# A nanobody on the helical face of a DUF4226 protein

The surface covered by this nanobody was mostly helical, with exposed hydrophobic side chains lying among acidic ones and an adjoining loop near the C-terminus. It belonged to a DUF4226 domain-containing protein from Mycolicibacterium. All structures and outcomes described here were computed, and no affinity was measured.

Target sequence: MAGQSSEPSGSIPEHEDRLVARNAKISAADRELEDIITGAYENAVNSKARLTRISEEIEQRAAAQESLPDDSPMVGRELHQFLLAKQQEIAKIVTDAAADAAARRDRLRQLSFDDSTSPQA

Starting nanobody: QVQLVESGGGSVQAGGSLRLSCAASGSFSSILGMGWYRQAPGKQRELVAAIGLLGETKYADFVKGRFTISRDNAKNTVYLQMNSLKPEDTAVYYCKALVPNPSGSRGTEAYWGQGTQVTVSS

Predicted complex (target, then binder):
């Protein structure tokens, strides 16, 4: 009897299960934080690579345009359409990057490193 | 590779303050995030606070405004200002840094310091 817990009979395994579940939640939260940071980095690297490729394509087209002997209406129209397409590609990369950053910020805001005591329905 | 050196640990009375520092050195392009973790005897290591490259911070719920994480990117150093310390804050405190893989390939790698002891007496 001396020093005996007042816990109900048969509840000892349930208390160990709750401790294991809480420790698993803490470990999962740390893994989620690493995933958020790693994913943000990888998306930034990918976005930079896509923008670099577009910059190289524009430079190559500008070099090809400069070697043309005359300024013709068809060449000018094709250059204009090329540049519009590149503008659209850049705008999409920027928009996608902003959306990804917002989504990752929301995941970070929701991340908890302890059992929540907040009321939840 | 990356080495992390913690300092600033020690013993203090309850209600006191300590400031931990962790300096990163070695070969890396950037440090994407740094953080402080702690481990008390018989417990698993748990996050205390983390700070990202742009200064975004995240704190464990038990911190409750008592600790402040900051970083100096020029020195590759992270700090943890610990105020209103309680005996339950007694633990070994570890620094962690998350670094891009060095070959320019995908992914990241975590590096850990050896830890610094914080002891809070009642």
């Amino acid at each position: 009897m001396a020093g005996q817990s007042s816990e109900p009979s048969g509840s000892i395994p349930e208390h160990e299960d709750r401790l294991v579940a809480r420790n698993a939640k803490i470990s999962a939260a740390d893994r989620e934080l690493e995933d958020i940071i790693t994913g943000a980095y990888e998306n930034a690297v990918n976005s930079k690579a896509r923008l670099t490729r577009i910059s190289e394509e524009i430079e190559q087209r500008a070099a090809a345009q400069e070697s043309l002997p005359d300024d013709s209406p068809m060449v000018g129209r094709e250059l204009h359409q090329f540049l519009l397409a590149k503008q659209q590609e850049i705008a999409k990369i920027v928009t996608d990057a902003a959306a990804d950053a917002a989504a990752r910020r929301d995941r970070l805001r929701q991340l908890s490193f302890d059992d929540s005591t907040s009321p939840q329905a | 590779q990356v080495q992390l050196v913690e300092s600033g640990g020690g013993s203090v009375q309850a209600g006191g303050s300590l400031r931990l520092s962790c300096a990163a050195s070695g070969s890396f392009s950037s440090i994407l995030g740094m953080g402080w973790y702690r481990q008390a005897p018989g417990k698993q290591r748990e996050l205390v606070a983390a700070i990202g490259l742009l200064g975004e911070t995240k704190y464990a719920d038990f911190v409750k405004g008592r600790f402040t994480i900051s970083r100096d990117n020029a020195k590759n150093t992270v700090y943890l200002q610990m105020n209103s310390l309680k005996p339950e804050d007694t633990a070994v405190y570890y620094c962690k840094a998350l670094v891009p893989n060095p070959s320019g390939s995908r992914g990241t790698e975590a590096y850990w310091g050896q830890g610094t002891q914080v002891t809070v007496s009642s």

Numbering runs sequentially along each chain and follows no antibody scheme. In the starting model, the nanobody's CDR1 and CDR3 lay along the target helix bearing D30, E34, I37, T38, Y41 and E42, while CDR2 and nearby framework residues reached the target stretch from L108 to D114. Each candidate was made from, and compared with, the parent sequence, meaning the best design up to that point. Replacements always refer to the nanobody.

## The lysines of CDR2 and CDR3

The first candidate carried K58→Y in CDR2. The lysine had hydrogen-bonded to the target backbone at L108, R109 and L111 and rested against L108, L111 and F113. This replacement was predicted to diminish binding. In a shifted pose, the tyrosine lay against target L108, L111 and S112 but made none of those hydrogen bonds. A ring probably could not substitute for a flexible amine able to reach several backbone carbonyls.

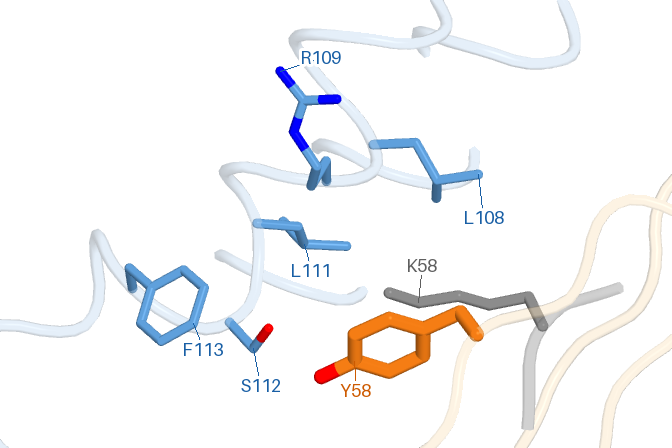
K58→Y beside target L108, R109, L111 and F113, with the old side chain gray, the new one orange and target residues blue. Dashes in these pictures mark polar contacts in a single prediction; the text follows the consensus of the predictions, so the two can differ.

K96→Y replaced the CDR3 lysine that formed salt bridges with target D30 and E34. The candidate ranked far worse, and no reliable pose emerged. The likeliest explanation was the loss of a positive charge facing these carboxylates, although the bulk of the ring may have contributed.

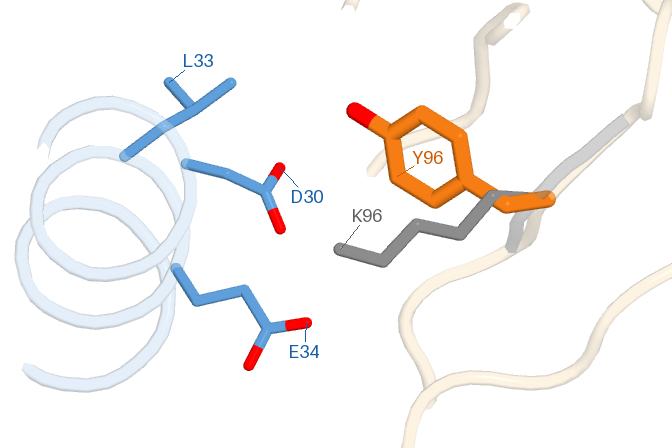
K96→Y overlaid on the parent pose, near target D30, L33 and E34.

## Around target I37 and Y41

Next, L32→F in CDR1 was combined with L98→S in CDR3. Nanobody L32 had leaned on target I37 and Y41, and L98 on E34 and I37. The pair was predicted to destabilize the complex severely, leaving no dependable placement. Crowding by the ring or lost hydrophobic cover at position 98 could each have been responsible.

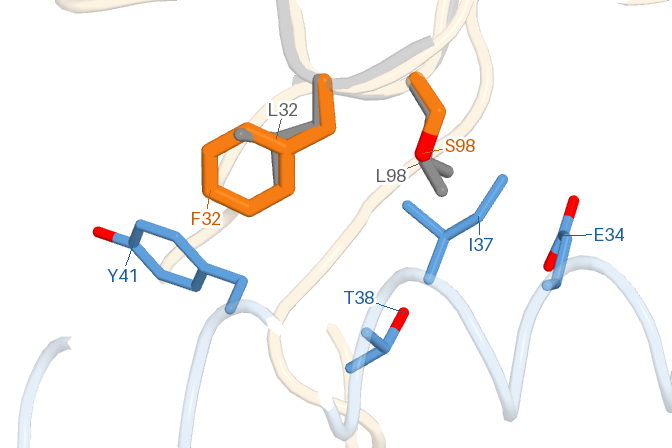
L32→F and L98→S overlaid on the parent pose, with target E34, I37 and Y41.

The same leucines, flanking target I37, were then changed by L32→R and L98→R. This candidate underperformed badly in silico and could not be docked with confidence. Despite the acidic residues nearby, long charged side chains presumably suited the hydrophobic patch poorly, though their separate effects were unresolved.

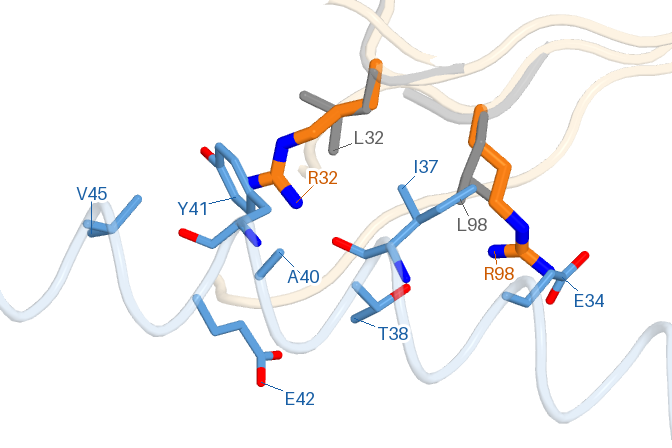
L32→R and L98→R overlaid on the parent pose, around target E34, I37, Y41 and E42.

L32→V, on its own, shortened the side chain lying against target I37 and Y41. It was predicted to boost binding, and the candidate became the parent sequence. Valine kept both contacts while the pose shifted. Nanobody L47, L53 and L54 gained contacts with target L33, Y41 and A40, respectively, and nanobody D61 left target D114. The smaller side chain seemed to let CDR2 settle against the helix.

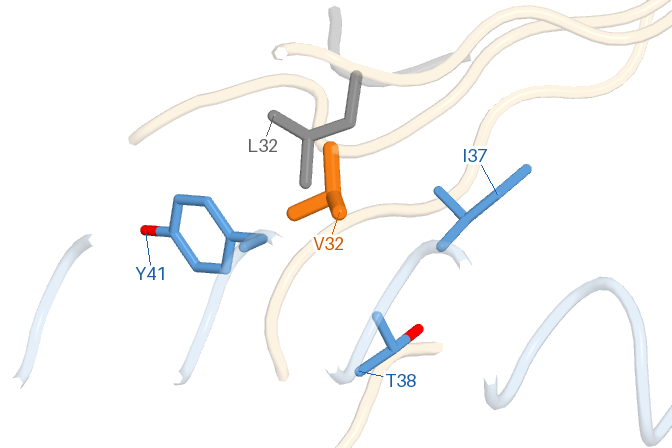
L32→V beside target I37, T38 and Y41.

Another candidate paired G33→V with L98→Y. The CDR1 glycine had only grazed target I37, while L98 occupied the surface by E34 and I37. Together the replacements were predicted to be very harmful, and the model found no convincing pose. Both added bulk near the same isoleucine, so crowding was plausible at either site.

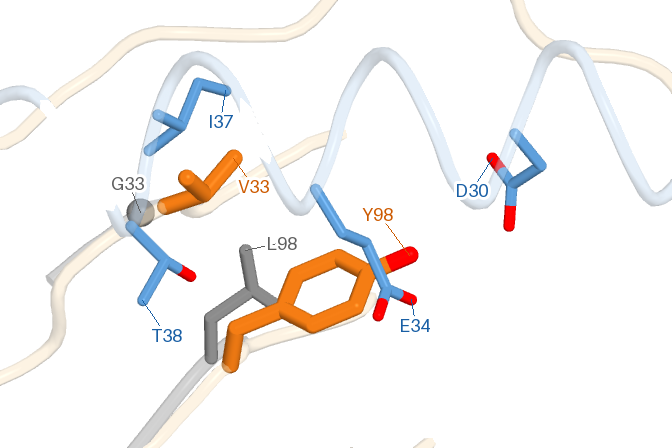
G33→V and L98→Y overlaid on the parent pose, near target E34, I37 and T38.

S30→R and L98→V altered a CDR1 serine that hydrogen-bonded to target Y41 and the leucine next to target E34. The result ranked far below the parent sequence, with its placement uncertain. Arginine may have disrupted the hydrogen bond, or valine may have fitted poorly against the helix.

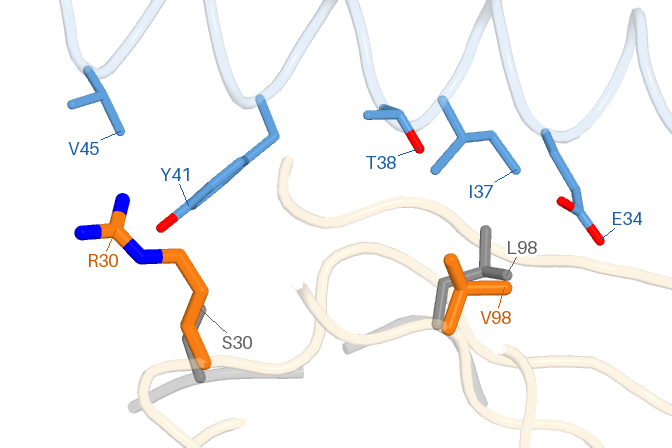
S30→R and L98→V overlaid on the parent pose, with target E34, I37 and Y41.

Within CDR1, V32→I was tried with G33→Y. The valine had contacted target I37 and Y41, whereas the glycine scarcely met I37. Predicted binding diminished sharply. Isoleucine kept only Y41, and the new tyrosine lay on target E34 and I37. The pose moved, separating nanobody E56 from target L108, L98 from I37, and R106 from its salt-bridge partner E42. The added volume probably displaced neighboring loops.

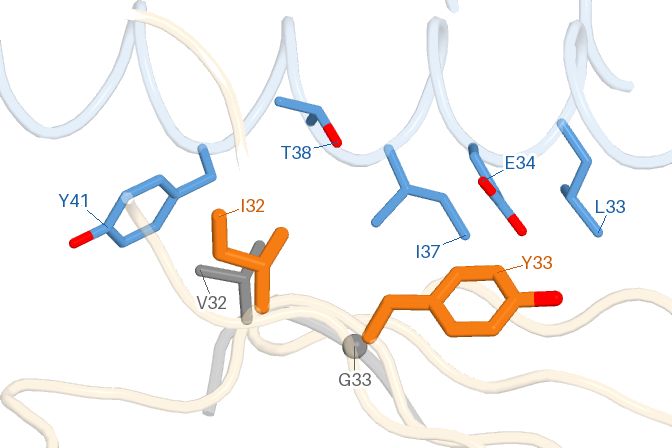
V32→I and G33→Y near target E34, I37 and Y41, with the parent overlaid on the new pose.

S30→N came with A50→P in CDR2. Serine had supplied a hydrogen bond to target Y41, and alanine had sat at the fringe of target L33 and I37. This combination was predicted to destabilize the complex markedly. Asparagine hardly reached Y41, proline met L33, and in the altered pose nanobody L54 lost target A40. The missing hydrogen bond or proline's constraint on the backbone could have explained the decline.

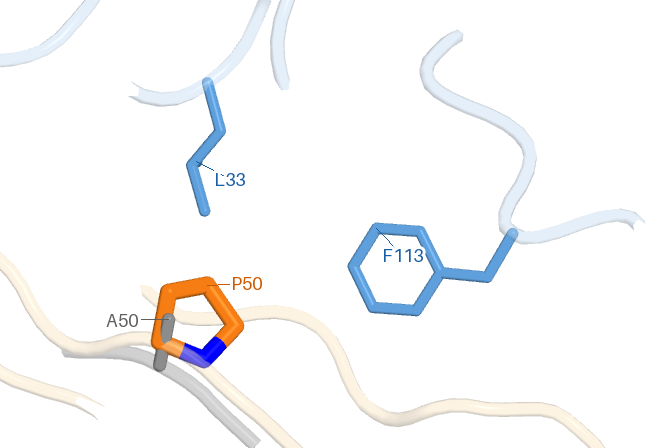
A50→P near target L33 and F113, with the parent overlaid on the new pose.

## CDR2 and CDR3 along the helix

L53→S and R106→K changed a CDR2 leucine resting on target Y41 and a CDR3 arginine salt-bridged to target E42. The candidate outperformed the parent sequence in silico and took its place, carrying both replacements forward alongside V32. Each new side chain made only marginal contact with the old partner. The contacts therefore did not explain the gain, and neither replacement could be credited alone.

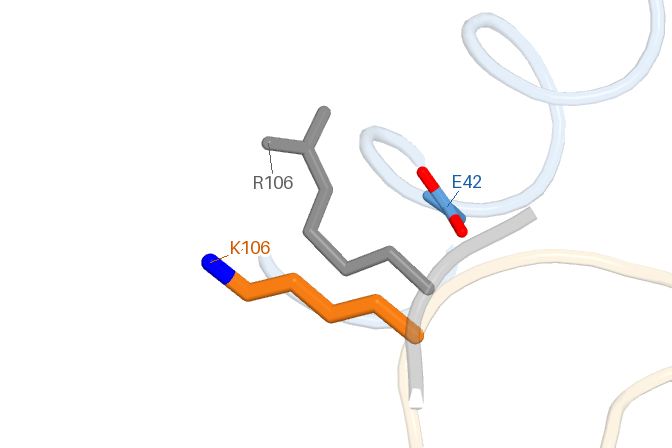
R106→K beside target E42.

S53→L, restoring leucine where serine skimmed target Y41, was combined with L98→E, at a leucine touching target E34. The pair was predicted to diminish binding greatly and gave no trustworthy pose. Because L53 had been compatible with docking earlier, suspicion fell mainly on the glutamate, which would have brought a negative charge up against E34.

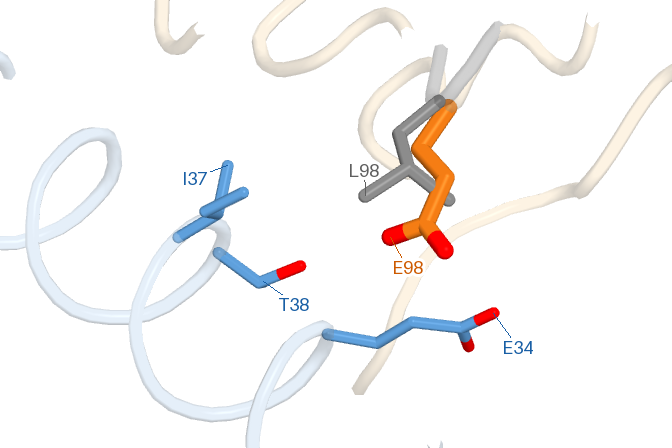
L98→E overlaid on the parent pose, near target E34, I37 and T38.

G33→R and G52→K put long basic side chains on two glycines, in CDR1 and CDR2, that had just brushed target I37. This candidate ranked much worse, and its binding mode was unresolved. There was probably too little room over the isoleucine, which also offered no partner for a charge.

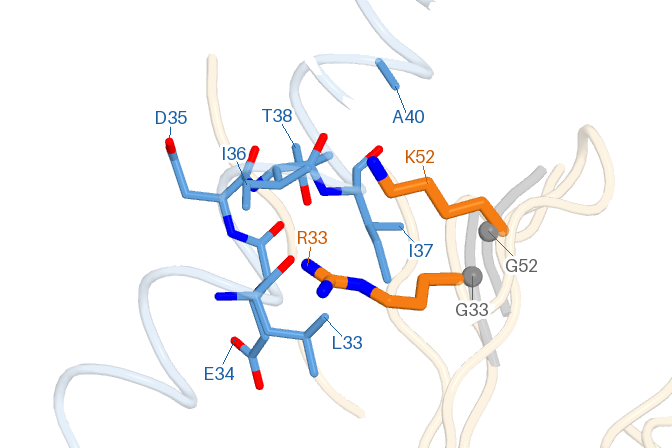
G33→R and G52→K overlaid on the parent pose, around target L33, E34, I37 and A40.

G52→D was then paired with G107→L. The first glycine lay at the edge of target I37, and the second, in CDR3, hydrogen-bonded through its backbone to target E42. The replacements were predicted to be strongly harmful. Aspartate pressed on I37, while leucine met T38 and E42 without the hydrogen bond. Nanobody E56 traded its contact with target L108 for a salt bridge to R105, and K96 no longer lay against target E34. A carboxylate on a hydrophobic surface and a lost backbone bond were both plausible costs.

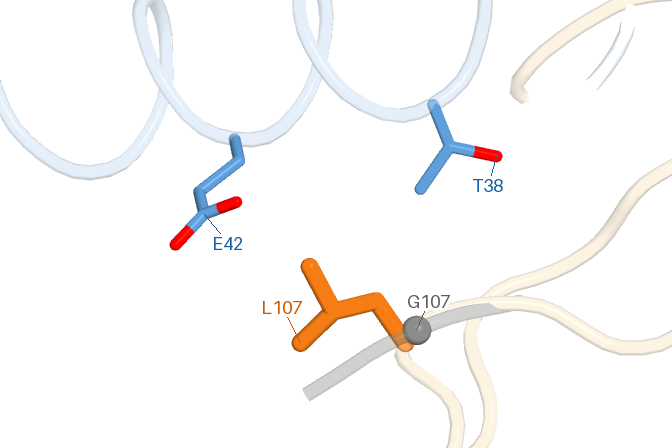
G107→L beside target T38 and E42.

## Between the two target segments

G55→I added a branched side chain to a CDR2 glycine that made glancing contact with target R105. It underperformed in silico. Isoleucine reached target I37 and L108, and nanobody E56 gained a salt bridge to R109. However, nanobody S30 lost its hydrogen bond to target Y41, V32 left I37, and K58 left L33. Filling this space apparently cost more elsewhere than it gained locally.

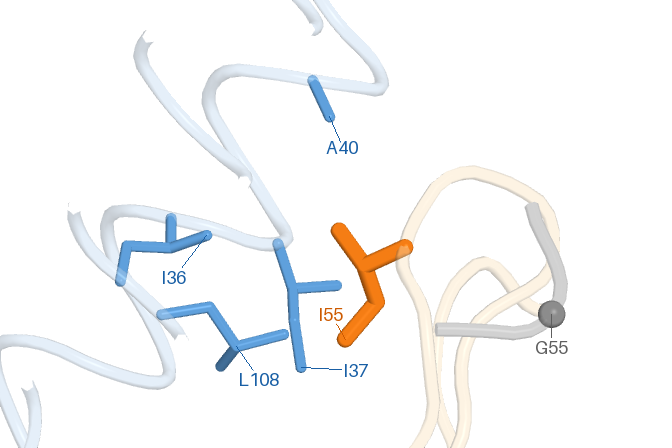
G55→I among target I37, A40 and L108, with the parent overlaid on the new pose.

V32→L returned the original residue to the site where valine touched target I37 and Y41. The reversion was predicted to destabilize the complex. Leucine lay against T38 and Y41 instead, and CDR3 lost the G107 and T108 hydrogen bonds to target E42 and T38, along with the packing of K96 on E34. As in the earlier comparison, valine seemed the better size for letting the surrounding loops seat.

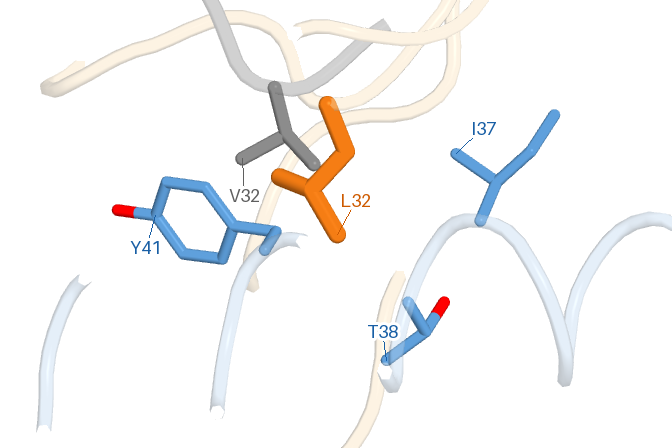
V32→L beside target I37, T38 and Y41.

G55→L was combined with K58→E. The glycine had been marginally in touch with target R105, while the lysine lay against target L33, L108, L111 and F113 and bonded to the backbone of L108 and L111. The candidate ranked far worse. Leucine found no consistent partner, and glutamate retained contact with L33, L108 and F113 but lost the hydrogen bonds. A carboxylate cannot donate to carbonyls, which made it a likely culprit, although losing G55 may also have mattered.

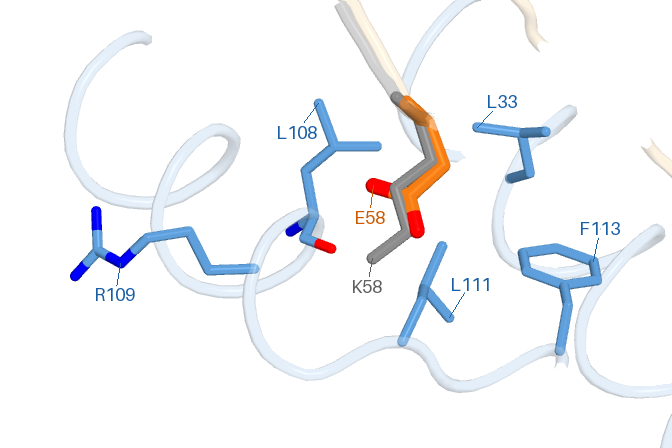
K58→E among target L33, L108, L111 and F113.

E56→G removed a CDR2 side chain that had rested on target R105 and L108. This was predicted to diminish binding substantially. The glycine made no persistent target contact, and the pose shifted. The glutamate had probably braced CDR2 against this helix, and glycine may also have loosened the loop.

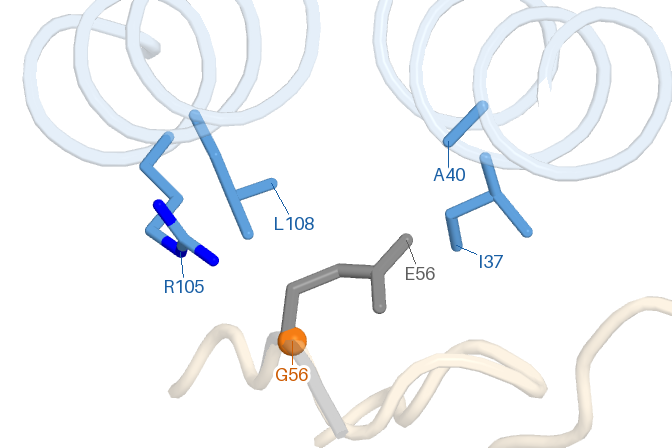
E56→G near target I37, A40, R105 and L108.

## What the target favors

The best design overall carried L32→V, L53→S and R106→K. It ranked far better than the starting nanobody, although its predicted interface was only moderately confident.

Final nanobody: QVQLVESGGGSVQAGGSLRLSCAASGSFSSIVGMGWYRQAPGKQRELVAAIGSLGETKYADFVKGRFTISRDNAKNTVYLQMNSLKPEDTAVYYCKALVPNPSGSKGTEAYWGQGTQVTVSS

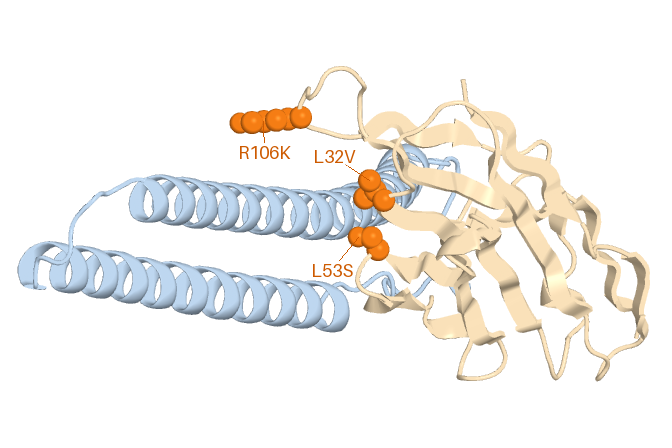
The final complex, with the target pale blue, the nanobody pale orange and side chains that differ from the start shown as orange spheres.

The predictions favored a compact hydrophobic residue at nanobody position 32, valine rather than leucine, over target I37 and Y41. They favored lysine at 96 facing target E34, lysine at 58 donating hydrogen bonds to the backbone of target L108 and L111, and glutamate at 56 lying against target R105 and L108. Leucine at 98 appeared worth keeping, although it was only ever replaced alongside another residue. S53 and K106 were supported only as a pair.

In the final model, nanobody S30, Y37, G107 and T108 supplied hydrogen bonds to target Y41, D30, E42 and T38, respectively, and the L54 backbone bonded to target R105. Nanobody L47 covered target L33 and F113, and P100 lay on Y41.

The predictions argued against bulk at nanobody glycines 33, 52, 55 and 107, with only position 55 tested alone, and against charge over target I37 or an acid facing E34. Extra contacts were generally a poor trade when they disturbed existing hydrogen bonds or the close fit against the helix.